# Side-chain swaps in a nanobody against a bacterial DUF7668 protein

The nanobody covers a mixed surface on its target, a bacterial DUF7668 domain-containing protein: a helical stretch rich in acidic side chains, with strands and a loop that contribute arginines and hydrophobic residues.

Target sequence: MIESTVRHIYSLLQSQHYEAVEKLTNGIRLSADEIEEAITDYGCRLVPYPDSVELDIVEVTGSTPKEWSVVAPVFTVEEGLSDLSIELSLVDNGQEIYRSELDNIRVR

Starting nanobody: QLQLVESGGGLVQAGGSMRLSCAASGTIIKYFIGWHRQAPGKQRELVAKIGSKYTRYDDSVKGRFTISRDNTKNTVYLQMNSLKVEDTAVYYCAARAITDLDLEYWGQGTQVTVSS

Predicted structure:
């Protein structure tokens, strides 16, 4: 599921388990070291997602299996809802946690 | 806009050493920097990559090549030892912004030719 996958990745980032994020996202664009550097460069401490989180989800036209581009917000101690975003590509694999690639961590 | 200029390439005998330099037009602190190479008829491949706290090497060069950086000179180096004919390629320096992976910059490349 999209939200379940995003919440899982986010929880790993929030708990600073960057190698787990790399493994889950197959290290396509970002290694664990690069993920850590992107977060620490922003200079923030992540907090857990609230119960309701707004995700920006776009289905990739004509994808088989179904694929989505997702922009997920980051919440920080310093700002609450921050301007930092996690960009993901998710592919339906029939599981609770979708196959995922971490495309970018950047300020919108 | 970050500009990258490679230098240090040329002709070297097998078993020799060579040092490549990649000079950047601005600070490299906010970038992941890598050396790539492309031999005739082959795909371009990553050789070595350096961040603030890590280095990574392709298995074919591990133990022979060393990547390093000098942030005060905005320069990245590739020390190549025990060179083999198979290392003959055009070597490219690339930088990718930590804050946005879509911001990627490439040098024009420098030829390295290893003769037997």
């Amino acid at each position: 599921m999209i939200e379940s996958t995003v919440r899982h990745i986010y929880s790993l980032l929030q708990s600073q388990h960057y190698e787990a994020v790399e493994k889950l996202t197959n290290g396509i664009r970002l290694s664990a070291d690069e993920i850590e550097e992107a977060i620490t460069d922003y200079g923030c401490r992540l907090v857990p997602y609230p119960d309701s989180v707004e995700l920006d989800i776009v289905e990739v036209t004509g994808s088989t299996p179904k694929e989505w581009s997702v922009v997920a917000p980051v919440f920080t101690v310093e700002e609450g809802l921050s301007d930092l975003s996690i960009e993901l590509s998710l592919v339906d694999n029939g599981q609770e946690i979708y196959r995922s690639e971490l495309d970018n961590i950047r300020v919108r | 806009q970050l500009q990258l200029v490679e230098s240090g390439g040329g002709l070297v005998q097998a078993g020799g050493s060579m040092r490549l330099s990649c000079a950047a037009s601005g600070t490299i602190i906010k970038y992941f920097i890598g050396w790539h190479r492309q031999a005739p008829g082959k795909q371009r491949e990553l050789v070595a990559k350096i961040g603030s706290k890590y280095t990574r090497y392709d298995d074919s060069v591990k133990g022979r090549f060393t990547i390093s950086r000098d942030n005060t000179k905005n320069t990245v180096y590739l020390q190549m030892n025990s060179l083999k004919v198979e290392d003959t390629a055009v070597y490219y320096c690339a930088a990718r912004a930590i804050t946005d992976l879509d911001l990627e910059y490439w040098g024009q490349g420098t030829q390295v030719t290893v003769s037997s």

All structures and outcomes here are computed, and none has been confirmed by experiment. Numbering runs sequentially along each chain, not by an antibody scheme. Each mutant is made from, and compared with, the incumbent, the best design so far.

## R56Y and T99S

Binder R56 in CDR2 forms a salt bridge with target D33, while T99 in CDR3 grazes target D41, I105 and R106. Would the nanobody bind better or worse after R56Y and T99S?

Worse, by prediction, and no reliable pose emerges. Losing the bridge may matter, but the swaps cannot be judged separately.

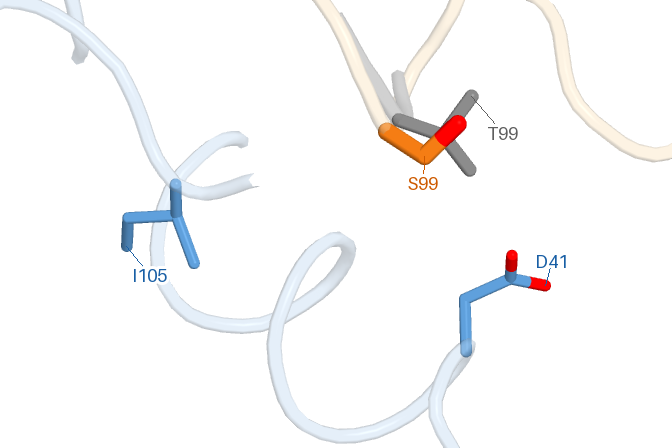
T99S beside target D41 and I105, with the old side chain gray, the new one orange and target residues blue. Only one of the repeated predictions is pictured each time, with dashes for its possible hydrogen bonds; some don't hold up in repeat predictions, and the text doesn't count them.

## S52V and R56N

In CDR2, S52 hydrogen-bonds to target E37, and R56 pairs with target D33. Does the S52V, R56N mutant retain less affinity than the incumbent?

Yes, it is predicted to retain less, and its placement is uncertain. Valine lacks serine's hydroxyl and asparagine lacks arginine's charge, so either could be responsible.

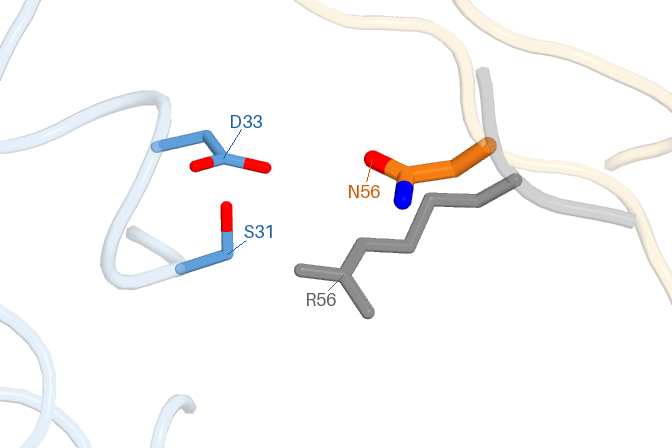
R56N with target S31 and D33.

## D100K and L101P

In CDR3, D100 forms a salt bridge with target R106 and a hydrogen bond with N104. Binder L101 rests against target R29, L30 and N104, with a backbone hydrogen bond to the last. How do D100K and L101P alter recognition of the target?

Predicted recognition worsens, with no dependable pose. Lysine could repel the target's arginine, and proline could distort the loop's backbone.

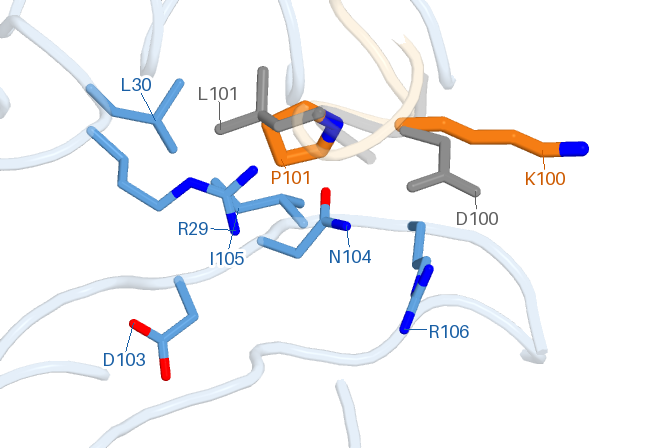
D100K and L101P laid onto the earlier design's pose, with target R29, L30 and D103 to R106.

## K30D

K30 in CDR1 makes a salt bridge with target D41. Does the K30D mutant gain or lose affinity?

It is expected to lose affinity. Its contacts are unresolved, but the swap probably turns an attraction into a repulsion between two carboxylates.

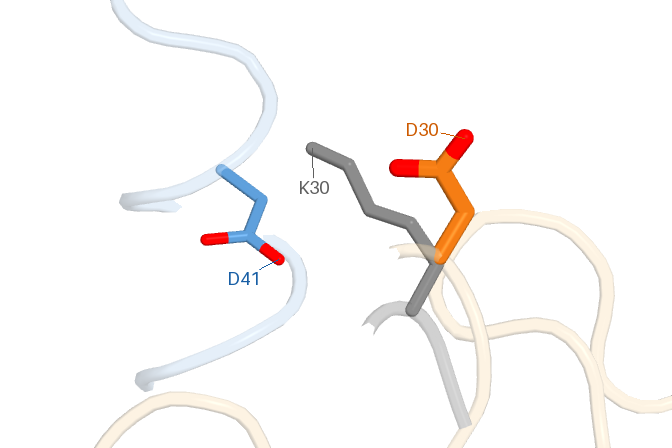
K30D with target D41.

## T99L

Binder T99 only brushes target D41, I105 and R106. Is the T99L mutant a stronger binder than the incumbent?

Yes, far stronger in the prediction, and it becomes the incumbent. Leucine nestles against target A38, Y42 and V107 and makes a backbone-to-backbone hydrogen bond with V107. The larger, nonpolar side chain seems to fill a hydrophobic patch between helix and strand, outweighing a new like-charge approach of binder R96 to target R29.

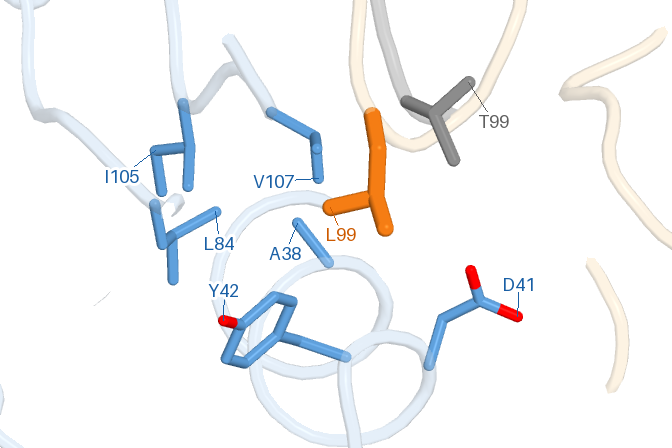
T99L among target A38, D41, Y42, L84, I105 and V107.

## D100H

Binder D100 hydrogen-bonds to target N104 and pairs with R106. Does D100H give the target a stronger partner?

No, a much weaker one is predicted, and it cannot be placed with confidence. Histidine has no negative charge to offer target R106, which is the likely cost.

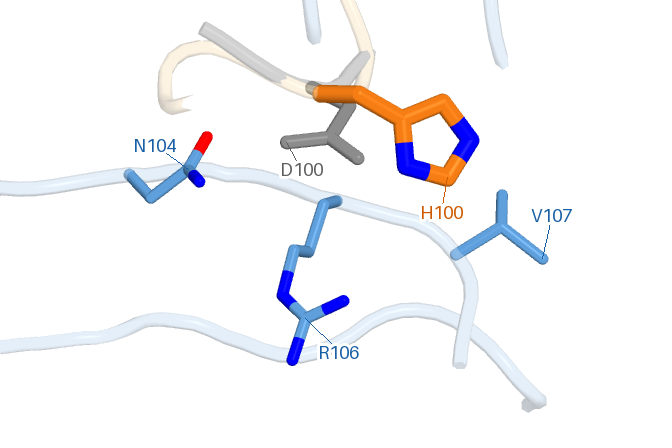
D100H with target N104, R106 and V107.

## S52K and L101I

Binder S52 hydrogen-bonds to target E37. Binder L101 lies against target R29 and L30, with a backbone hydrogen bond to N104. Would binding be better or worse after S52K and L101I?

Better, as modelled, and both swaps are carried forward. K52 keeps a backbone hydrogen bond to target E37 and adds a salt bridge with D41, while I101 preserves leucine's contacts. Binder K53 and Y54 gain contacts with target E37 as I98 loses one, and binder D102 gains a hydrogen bond to target N104. Extra positive charge beside the acidic helix is a plausible reason, though neither swap is tested alone.

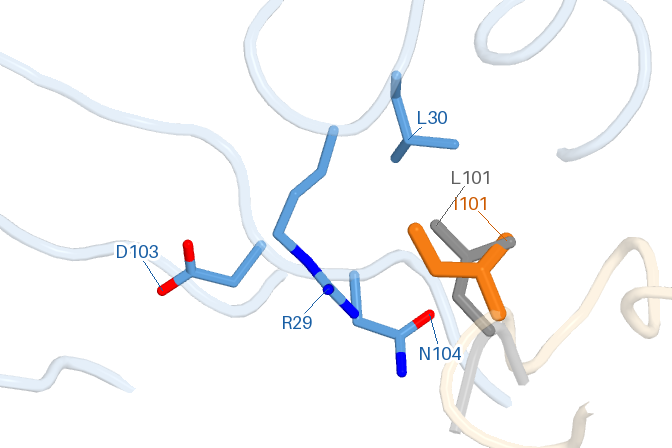
L101I with target R29, L30, D103 and N104.

## F32Y

F32 in CDR1 leans on target E34 and E37. Does the F32Y mutant retain less affinity than the incumbent?

Yes, its computed affinity is far lower. Tyrosine touches the same glutamates, but binder R56 loses its bridge to target D33 and binder L99 leaves target V107, although CDR3 gains contacts with target E37 and I105. The added hydroxyl may fit poorly and shift the whole interface.

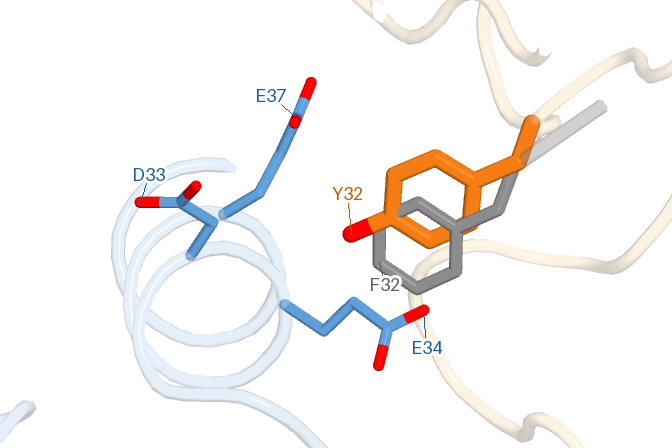
F32Y with target D33, E34 and E37.

## Y54T

Y54 in CDR2 spans target D33, E34 and E37 and hydrogen-bonds to E34. How does Y54T alter recognition?

Modelled recognition worsens. Threonine still touches target D33 and hydrogen-bonds to E37, but no longer reaches E34. Those polar bonds apparently cannot replace the ring's broad coverage.

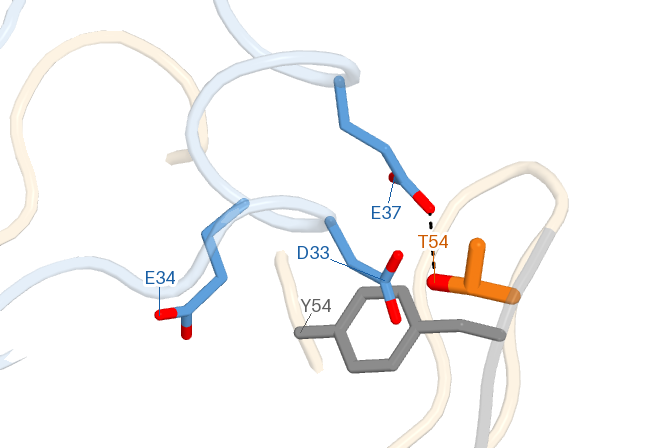
Y54T with target D33, E34 and E37.

## F32M and D100E

Binder F32 sits against target E34 and E37, while binder D100 holds target N104 and R106. Is affinity gained or lost with F32M and D100E?

A large loss is predicted, with no trustworthy pose to explain it. Both swaps keep the general chemistry but change shape and add flexibility, which one or both sites may tolerate poorly.

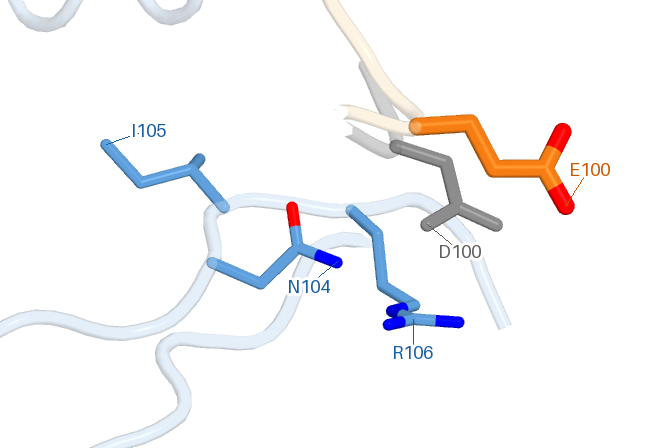
D100E with target N104, I105 and R106.

## G51R and K52N

In CDR2, G51 scarcely reaches target E37, while K52 bonds to that glutamate and bridges to target D41. Is the G51R, K52N mutant a stronger binder?

No, it is predicted to be far weaker, and its position is unsettled. Asparagine cannot form the salt bridge, and arginine may crowd a spot suited to glycine.

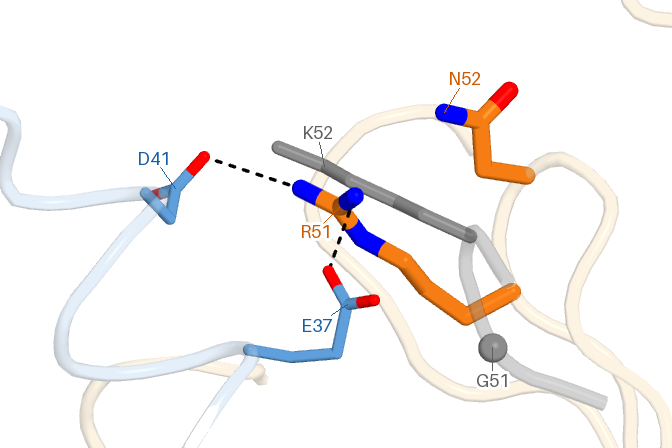
G51R and K52N with target E37 and D41.

## K30Y and D100E

Binder K30 pairs with target D41, and binder D100 engages target N104 and R106. Do K30Y and D100E give the target a stronger partner?

No, a far weaker one, by computation. Y30 makes no lasting contact with the target, whereas E100 keeps aspartate's contacts. That suggests the missing lysine bridge matters, but binder D102 also loses its hydrogen bond to target N104, so D100E may contribute.

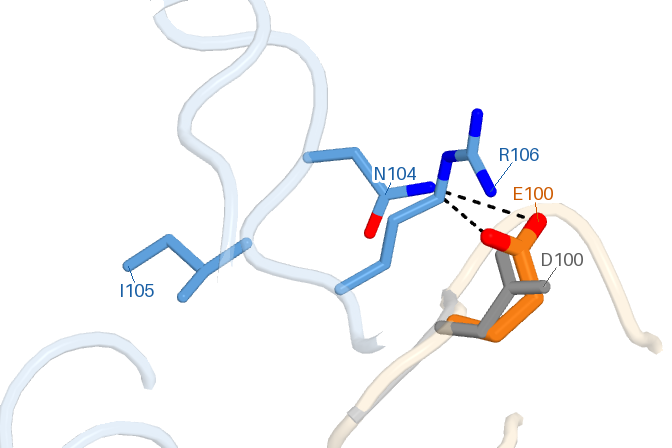
D100E beside target N104, I105 and R106.

## Y54F

Binder Y54 covers target D33, E34 and E37, with a hydrogen bond to E34. Would the nanobody bind better or worse after Y54F?

Better, the prediction says, making this the incumbent. Phenylalanine gives up the hydrogen bond but covers the same residues, and binder K49 now presses against target E34. The ring appears to be what counts, and removing the hydroxyl may let its neighbours settle closer.

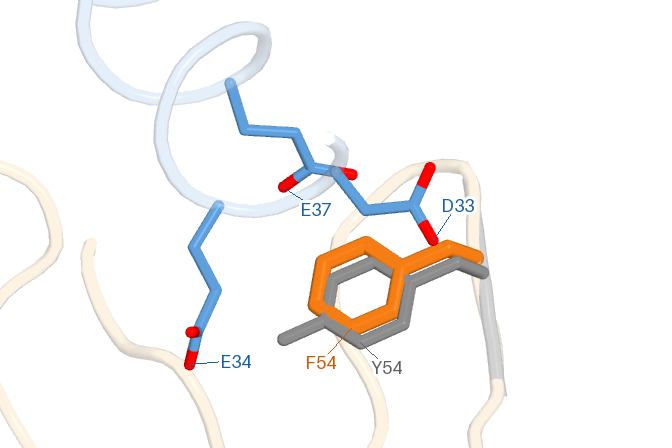
Y54F with target D33, E34 and E37.

## K30R and F32N

In CDR1, K30 bridges to target D41, and F32 rests on target E34 and E37. Does the K30R, F32N mutant retain less affinity than the incumbent?

Yes, it is expected to retain less. R30 keeps the bridge, while N32 trades the ring's packing for a hydrogen bond to target E37. CDR3 gains contacts, but CDR2 loses some with target E34 and E37. The missing ring is the likelier cause, though it is not isolated.

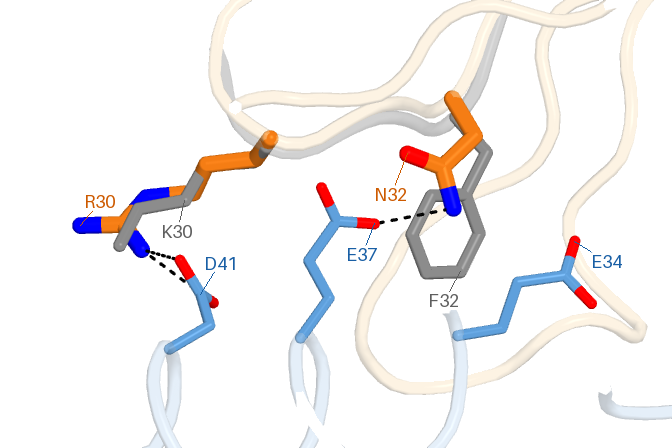
K30R and F32N with target E34, E37 and D41.

## G51Y and K52N

Binder G51 lies just within reach of target E37, and binder K52 engages target E37 and D41. How do G51Y and K52N alter recognition?

Predicted recognition worsens sharply. Y51 settles on target D33, E34 and E37, while binder F54 loses both glutamates. N52 contacts target E37 but lacks the bridge to D41. Displacement of the F54 ring, the lost charge or both could explain this.

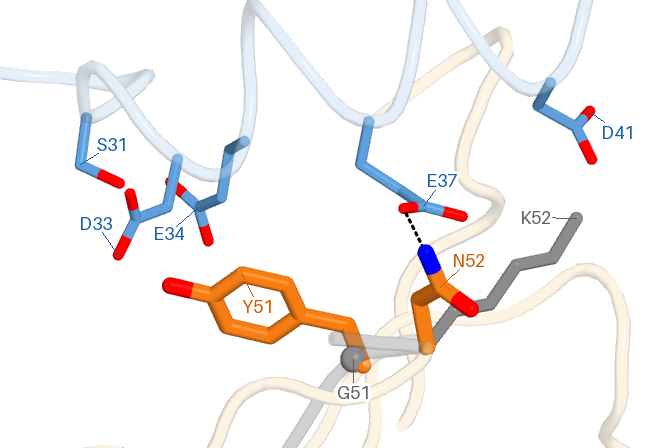
G51Y and K52N with target S31, D33, E34, E37 and D41.

## F54N

Binder F54 lies across target D33, E34 and E37. Does the F54N mutant gain or lose affinity?

It loses a great deal of predicted affinity. Asparagine touches target D33 and hydrogen-bonds to E37 but leaves E34. Binder K52 no longer lies against target E37, although binder K53 gains a salt bridge with target E36. As with threonine, new polar contacts seem a poor substitute for the ring.

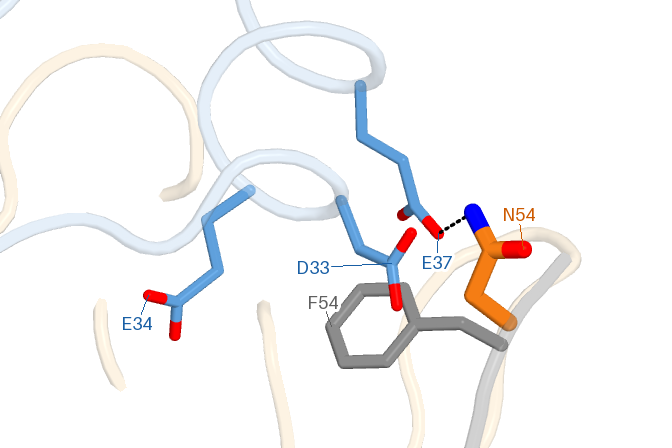
F54N with target D33, E34 and E37.

## What does this target want from a binder?

The best design overall carries S52K, Y54F, T99L and L101I, and is predicted to bind far better than the start, with a confidently modelled interface.

Its sequence: QLQLVESGGGLVQAGGSMRLSCAASGTIIKYFIGWHRQAPGKQRELVAKIGKKFTRYDDSVKGRFTISRDNTKNTVYLQMNSLKVEDTAVYYCAARAILDIDLEYWGQGTQVTVSS

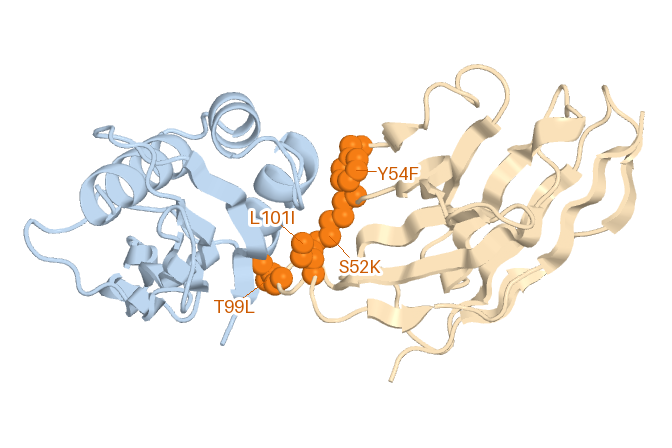
The whole final complex, with the target pale blue, the binder pale orange and side chains that differ from the start as orange spheres.

The predictions favor leucine at binder position 99, against target A38, Y42 and V107; this swap alone brings a large gain. Along the acidic helix, they favor positive charges at binder positions 30, 49 and probably 52, with phenylalanines at 32 and 54 lying over target E34 and E37. Facing target R29 and R106, the preferred charge reverses: the best design keeps aspartates at 100 and 102, flanking an aliphatic residue at 101.

They disfavor reversing the charge at binder position 30, removing it at 100, adding a hydroxyl at 32, or replacing the ring at 54 with a small polar group. Paired swaps suggest, less firmly, keeping binder G51 and R56 and avoiding glutamate at 100 and proline at 101. Even on this highly charged surface, the predictions tend to favor well-fitted nonpolar side chains over extra hydrogen bonds.